# Mutating a nanobody against a bacterial PadR regulator

The target was a bacterial protein, transcription regulator PadR N-terminal domain-containing protein: MPRKDSIDIGELTDSAFYILSSVIEEKHGYLIMKTIEKFTNNEVVIGPASLYTTLKKLLAAELVVLSSDTDESKKVYKITEKGTEMLKKAIERKKQMVKFAEKFLG

The starting nanobody, numbered sequentially rather than by an antibody scheme, was: DVQLVESGGGLVQPGGSLRLSCAASGRTVSDDIMGWFRQAPGKAREFVVAIFWDGGTIDAVSLEGRFTISRDNAKNTVYLQINSLRPEDTAVYYCASEDRYSGGGLISEEDVDYWGQGTLVTVSS

Predicted starting complex, target first:
Amino acid sequence: MPRKDSIDIGELTDSAFYILSSVIEEKHGYLIMKTIEKFTNNEVVIGPASLYTTLKKLLAAELVVLSSDTDESKKVYKITEKGTEMLKKAIERKKQMVKFAEKFLG
Amino acid sequence: DVQLVESGGGLVQPGGSLRLSCAASGRTVSDDIMGWFRQAPGKAREFVVAIFWDGGTIDAVSLEGRFTISRDNAKNTVYLQINSLRPEDTAVYYCASEDRYSGGGLISEEDVDYWGQGTLVTVSS
Repeated sequence: MPRKDSIDIGELTDSAFYILSSVIEEKHGYLIMKTIEKFTNNEVVIGPASLYTTLKKLLAAELVVLSSDTDESKKVYKITEKGTEMLKKAIERKKQMVKFAEKFLG
Repeated sequence: DVQLVESGGGLVQPGGSLRLSCAASGRTVSDDIMGWFRQAPGKAREFVVAIFWDGGTIDAVSLEGRFTISRDNAKNTVYLQINSLRPEDTAVYYCASEDRYSGGGLISEEDVDYWGQGTLVTVSS
């Protein structure tokens, strides 16, 4: 059995999931918002206050880092290896949730 | 040429209220991320509150909602309303701005593109 008590079982919120996915290729914050809107056909809209609050949490958890790109003073975010592992686990969890629901849909 | 000019600082009693103003020129307050920082004597400058182009706000959790940012787009001005003032709120208060495309969110000093000169708030008994 996994040791749940010694490991943070933090689940990515939907917003964190989208934000983390969008910075697999490094992006500044405004482009993160626009990427999410574009690829979800505006079904997911993350406002700037929510975005930057979430980015602060992701930075603190070491799931993203600020890139060394200082051109034009833009803050550029990129997923870390730890973030990539977390995202892969979240993807697999979502696949199992879909399989579970599909088992009972008739 | 960008200028942020704070006003409204002064001496206030504990429990009182004060409103600071920041008149901007060279940029439009509704296009940027606007906010306030403060620096108490002997301390690092710290984030207080920010307002984003869509009107959303972030504030420092430790301030317990006593600090409210607002803006008047017609006057190109942002305000900081400070309520229930305490001696530890004594500080120089700085208006700050960040281009929305800079991507920092105006939460730390490193995010700031333009600073005002600061206005002193002193809270005494």

No measurements went into this account, and every structure and outcome is a prediction.

1. G104->L was predicted to be neutral for binding, so the starting design remained the reference. This CDR3 glycine had only grazed target Y52, K75 and Y77, while leucine reached target G29, P48 and L51. The modelled complex found room for a greasy side chain but gained no clear benefit.

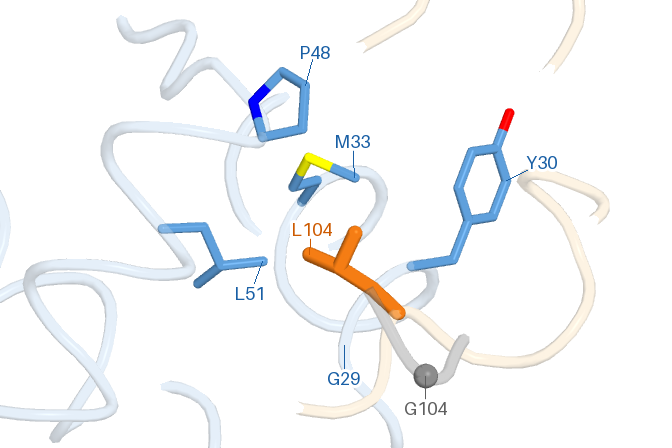
G104->L near target G29, P48 and L51, with the old binder overlaid on the new pose, the old side chain gray, the new one orange and the target blue. Throughout, dashed lines are the polar contacts of just the one model drawn; the discussion ignores those that don't recur across predictions.

2. The mutant carrying F52->Q and G105->R fell far short of the reference in predicted binding and had no reliable pose. In CDR2, F52 had rested against target P48, A49 and Y52, a largely nonpolar patch well suited to a ring, while G105 had skimmed target Y52. Losing the ring or crowding in an arginine could each have been responsible.

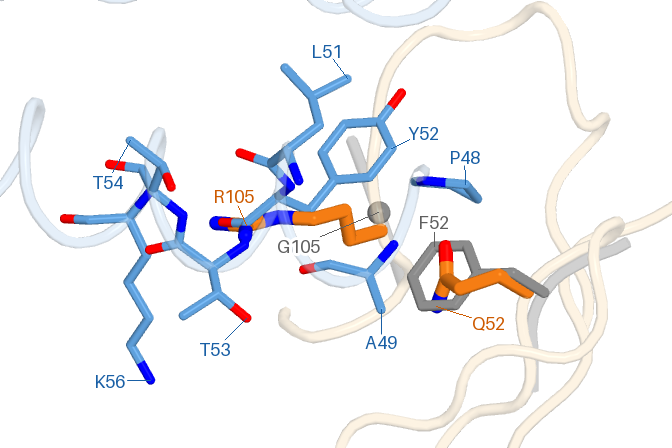
F52->Q and G105->R laid onto the earlier pose, near target P48, A49, Y52 and T53.

3. With G104->T and I107->S, affinity was expected to increase, and this mutant became the reference. Threonine settled against target K75, and binder S102 gained contact with target K74. Serine gave up isoleucine's contact with target K56 and only brushed target L66. The threonine looked the likelier help, though the pair did not separate their effects.

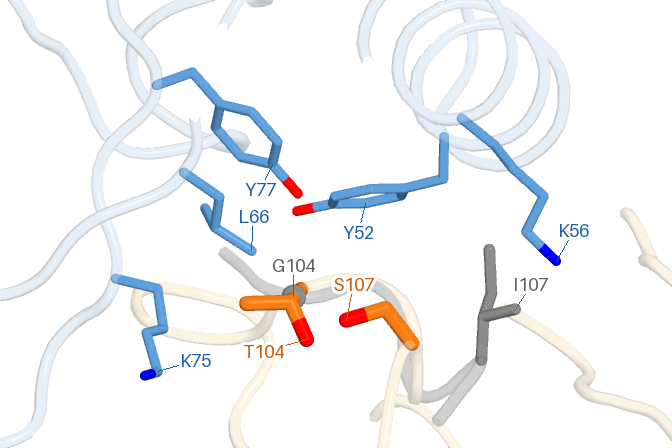
G104->T and I107->S with target Y52, K56, L66, K75 and Y77.

4. For S102->D, the model expected binding to hold, and the reference stood. Serine had touched target K74, whereas aspartate leaned on target H28. Despite the lysine nearby, the new negative charge formed no salt bridge, and the mutation seemed simply to trade one contact for another.

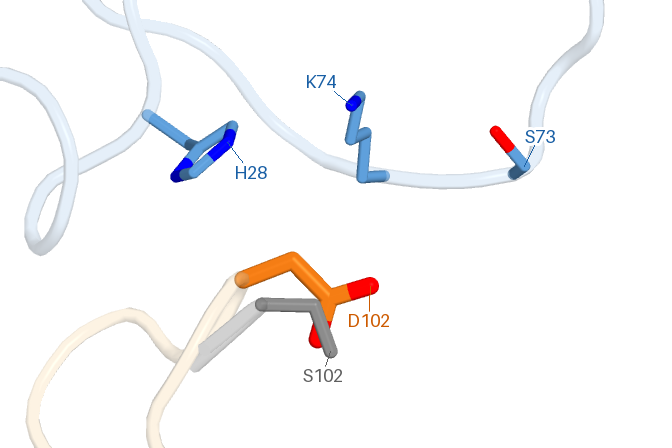
S102->D with target H28, S73 and K74.

5. R100->K with S102->V was favorable for predicted binding, and both were carried forward. Lysine lay against target Y30, as arginine had, while valine shifted position 102's contact from target K74 to H28. Aspartate had made that switch without benefit, so valine's compact, nonpolar shape may have mattered, although the lysine could also have contributed.

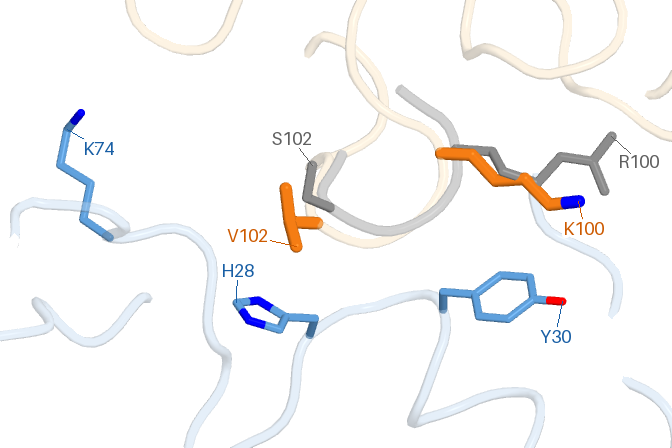
S102->V and R100->K with target H28, Y30 and K74.

6. Carrying T57->D and E98->L, the nanobody badly underperformed the reference in modelled binding and could not be placed with confidence. T57 in CDR2 had just reached target A49, and E98 in CDR3 had no lasting contact with the target. Such sparse contacts did not explain the loss.

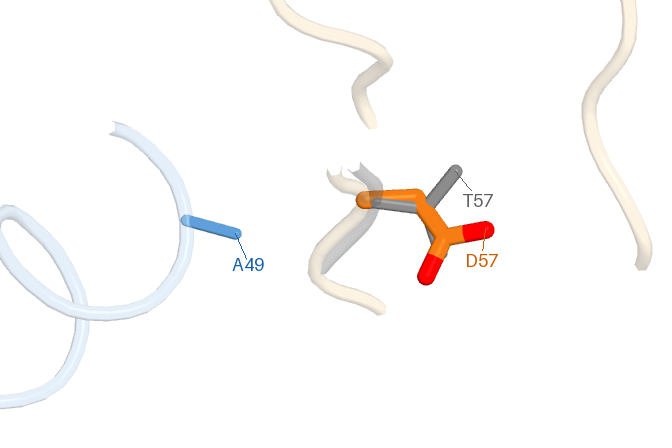
T57->D laid onto the earlier pose, beside target A49.

7. With Y101->R and D113->E, affinity was expected to decrease. Arginine kept tyrosine's contact with target Y30 and added a backbone hydrogen bond to target H28, but binder V102 lost its contact with that histidine. Neither acid at 113 held the target steadily. Binder T104 reached target L66 and binder D111 formed a salt bridge with target K75, yet these additions did not make a better design.

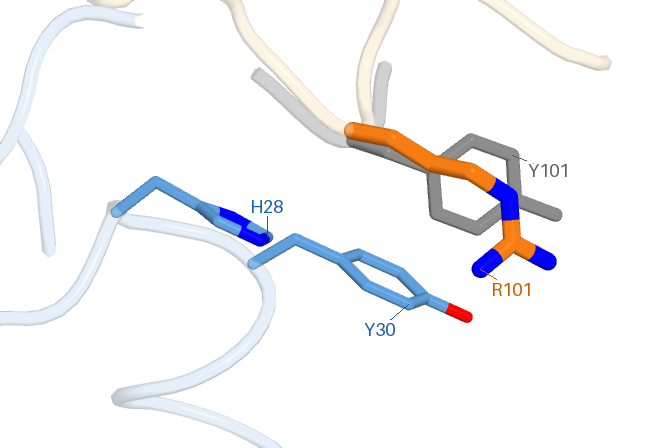
Y101->R with target H28 and Y30.

8. For I33->V and T57->V, the model expected binding to fall. The shorter side chain at 33, in CDR1, lost a faint contact with target Y52, while V57 grazed target A49 as threonine had. Binder Y101 gained a backbone hydrogen bond to target H28, and V102 again lost touch with it, hinting that V102's placement mattered more than the extra bond.

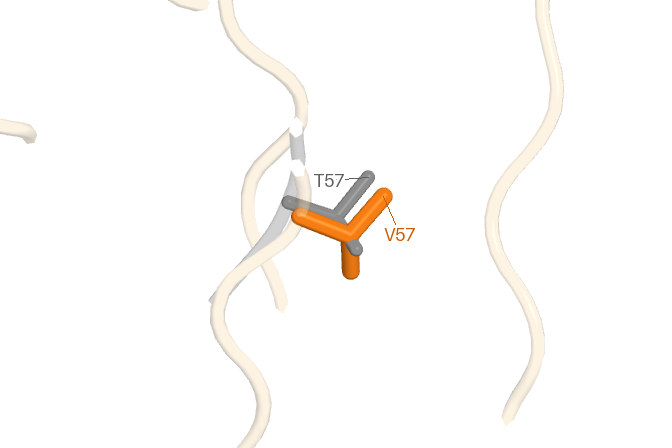
T57->V, with no target residue close enough to be drawn.

9. T57->Q with I58->M was neutral for predicted binding and was not kept. Glutamine remained on the fringe of target A49. Isoleucine had covered target A49 and Y52, while the longer methionine kept Y52 and extended along the helix to T53 and K56. One hydrophobic side chain apparently stood in for the other.

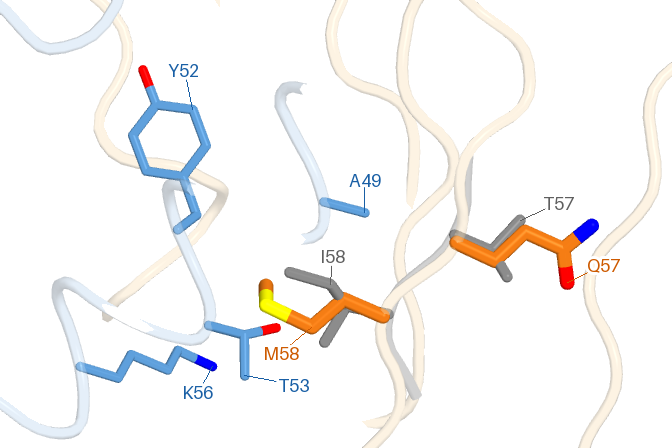
I58->M and T57->Q with target A49, Y52, T53 and K56.

10. The mutant carrying S107->I outperformed the reference in predicted binding and replaced it. Serine had made no lasting contact, but the restored isoleucine nestled against target Y52 and K56, whose ring and long carbon chain suit a hydrophobic partner. Binder V102 gained a backbone hydrogen bond to target H28, and binder T104 gained one to target Y77 along with contact to target L66. Isoleucine seemed to seat the whole loop, suggesting that mutant 3 had improved despite its serine.

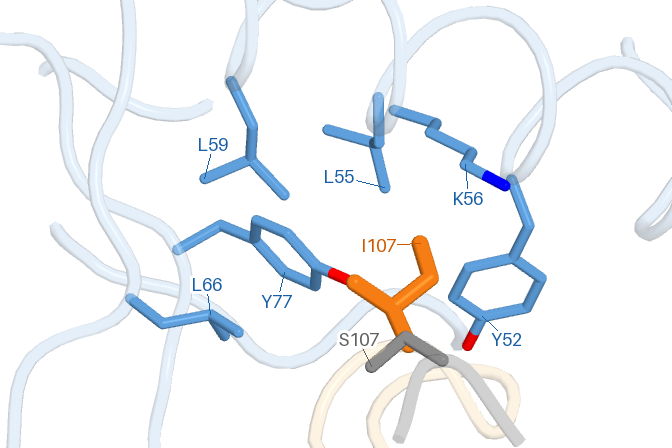
S107->I with target Y52, L55, K56, L59, L66 and Y77.

11. With F52->S and E110->R, affinity was expected to drop sharply, and no dependable pose emerged. Serine removed the ring that covered target P48, A49 and Y52. Arginine put a positive charge where E110 had formed a salt bridge with target K75. Either change could have undone the interface.

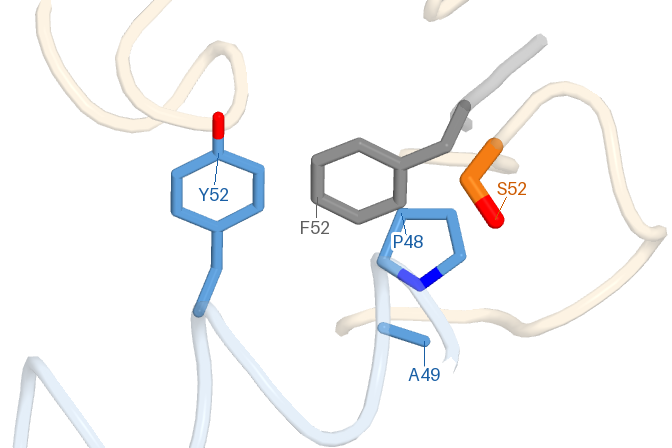
F52->S with target P48, A49 and Y52.

12. For I107->L and D113->S, the model expected binding to fall steeply. Leucine, though the same size as isoleucine, did not keep the contacts with target Y52 and K56, and serine lost D113's salt bridge to target K74. Binder L106 took up contact with target K56 and L59, while binder I58 let go of target Y52 and binder V102 of target H28. The loop appeared to have rearranged, with losses well beyond the mutated positions.

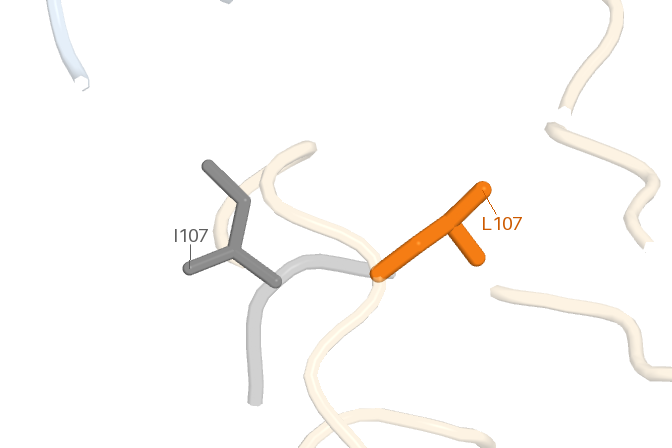
I107->L with the old binder overlaid on the new pose and no target residue close enough to be drawn.

13. G56->F with E110->R was strongly unfavorable for predicted binding and left the pose uncertain. G56 in CDR2 had sat at the edge of target A49, perhaps with little room for a ring. This repeat of the charge reversal opposite target K75 added to the suspicion against E110->R, without isolating it.

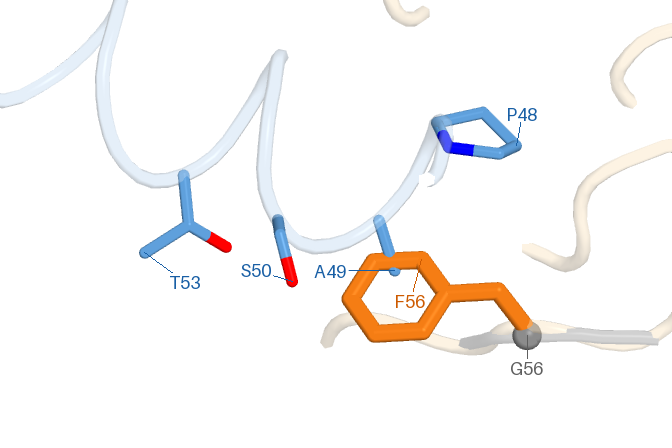
G56->F laid onto the earlier pose, near target P48, A49, S50 and T53.

14. Carrying D54->N and D113->E, the nanobody underperformed the reference in modelled binding. Asparagine preserved aspartate's contact with target P48 from CDR2. Glutamate kept the charge at 113 but lost the salt bridge, only grazing target K74, and binder V102 lost its backbone hydrogen bond to target H28. Side-chain length may therefore have mattered at 113, though the asparagine could not be cleared.

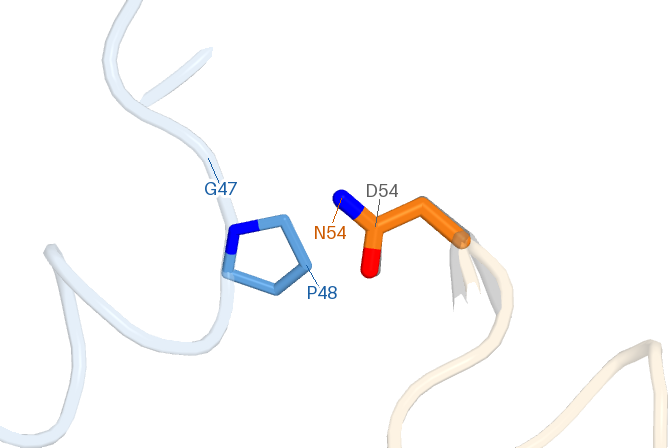
D54->N with target G47 and P48.

15. With T57->R and T104->F, affinity was expected to decrease greatly. Arginine stayed at the margin of target A49. Phenylalanine exchanged threonine's contact with target L66 and backbone hydrogen bond to Y77 for target G29, P48, L51, Y52 and L55. The pose shifted, with binder L106 gaining a backbone hydrogen bond to target Y52 and binder V102 leaving target H28. Leucine had been tolerated at 104 in the starting design, but the larger ring may have fitted only by displacing the loop.

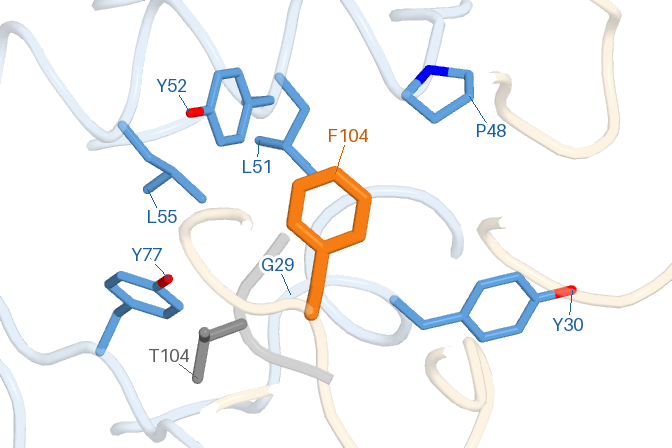
T104->F with target G29, P48, L51, Y52, L55 and Y77.

16. For I33->Y and V102->Y, the model expected a large fall in binding. Y33 turned a glancing contact with target Y52 into a closer one with a hydrogen bond. Y102 still touched target H28 and K74, but the backbone hydrogen bond to H28 passed to binder Y101. Binder T104 lost its bond to target Y77, and binder D113 its salt bridge to target K74. The added bulk probably cost more across CDR3 than it gained locally.

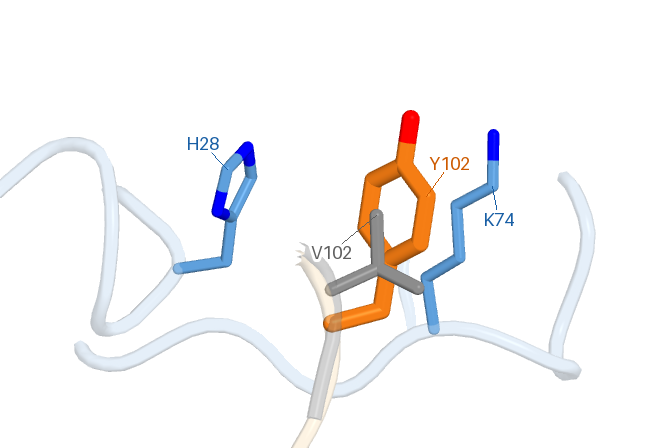
V102->Y with target H28 and K74.

17. Y101->W with G105->A was highly unfavorable for predicted binding. Tryptophan still met target Y30, and alanine pressed more closely on target Y52 than glycine had. However, binder I58 lost target Y52, and the backbone hydrogen bonds from binder V102 and T104 to target H28 and Y77 both disappeared. Either the larger ring or the loss of glycine's flexibility may have pushed CDR3 out of place.

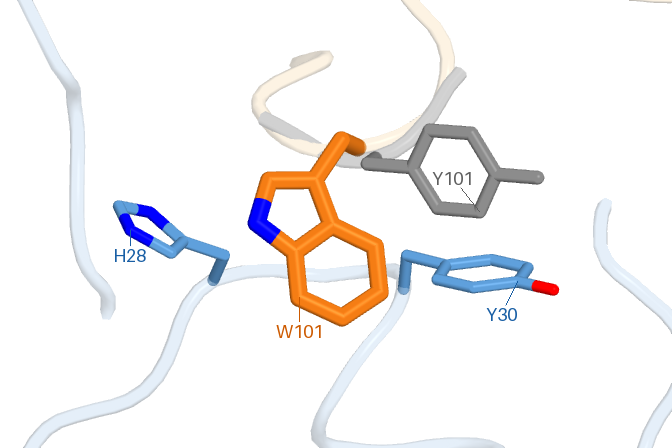
Y101->W with target H28 and Y30.

18. The mutant carrying K100->W and V102->L lagged far behind the reference in predicted binding. Tryptophan retained lysine's contact with target Y30. Leucine touched target H28, as binder Y101 now did too, but lacked valine's backbone hydrogen bond there and its contact with target K74. Valine's smaller shape may have fitted better, although the tryptophan could have shared the blame.

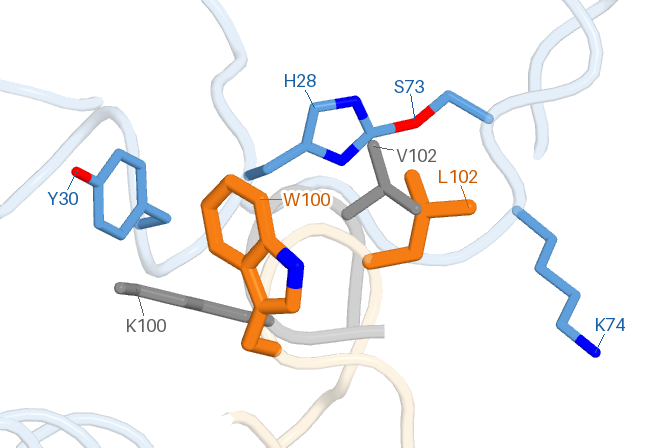
V102->L and K100->W with target H28, Y30, S73 and K74.

The best design was mutant 10, which differed from the start by R100->K, S102->V and G104->T. It had a confidently modelled interface and far better predicted binding than the starting nanobody.

Its sequence was: DVQLVESGGGLVQPGGSLRLSCAASGRTVSDDIMGWFRQAPGKAREFVVAIFWDGGTIDAVSLEGRFTISRDNAKNTVYLQINSLRPEDTAVYYCASEDKYVGTGLISEEDVDYWGQGTLVTVSS

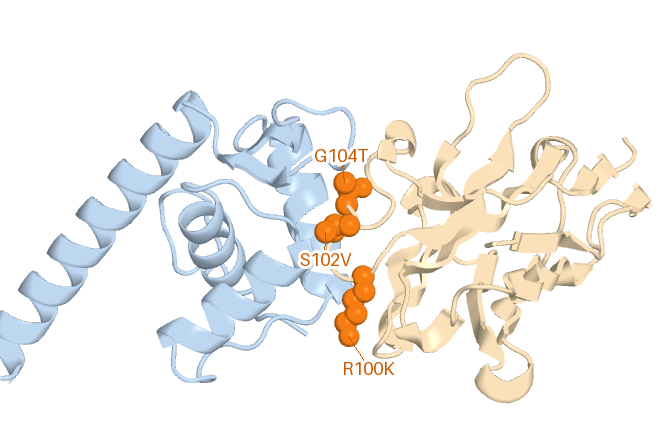
The final complex, with the target pale blue, the binder pale orange and the side chains that differ from the start as orange spheres.

Against this target, the predictions favored a largely hydrophobic CDR2 face. Binder F52 and I58 covered target A49 and Y52, with F52 and D54 also meeting P48, and methionine appeared acceptable at 58. Binder W53, never varied, spanned target Y30, M33 and P48.

In CDR3, they favored K100 and Y101 against target Y30, followed by compact, branched side chains at 102 and 104. Binder V102 lay against target H28 and K74 and binder T104 against target L66, with backbone hydrogen bonds to target H28 and Y77 respectively. The clearest single preference was isoleucine over serine at 107, facing target Y52 and K56. Acidic residues completed the interface, with binder E110 and D111 at target K75 and binder D113 at target K74.

The predictions disfavored mutants that made position 52 polar, reversed the charge at 110, replaced D113, swapped I107 for leucine or enlarged the final residues at 100 to 105. These mutations all came in pairs, so individual blame stayed uncertain. Across the series, new contacts did not pay when they came at the expense of CDR3's hold on target H28 and Y77.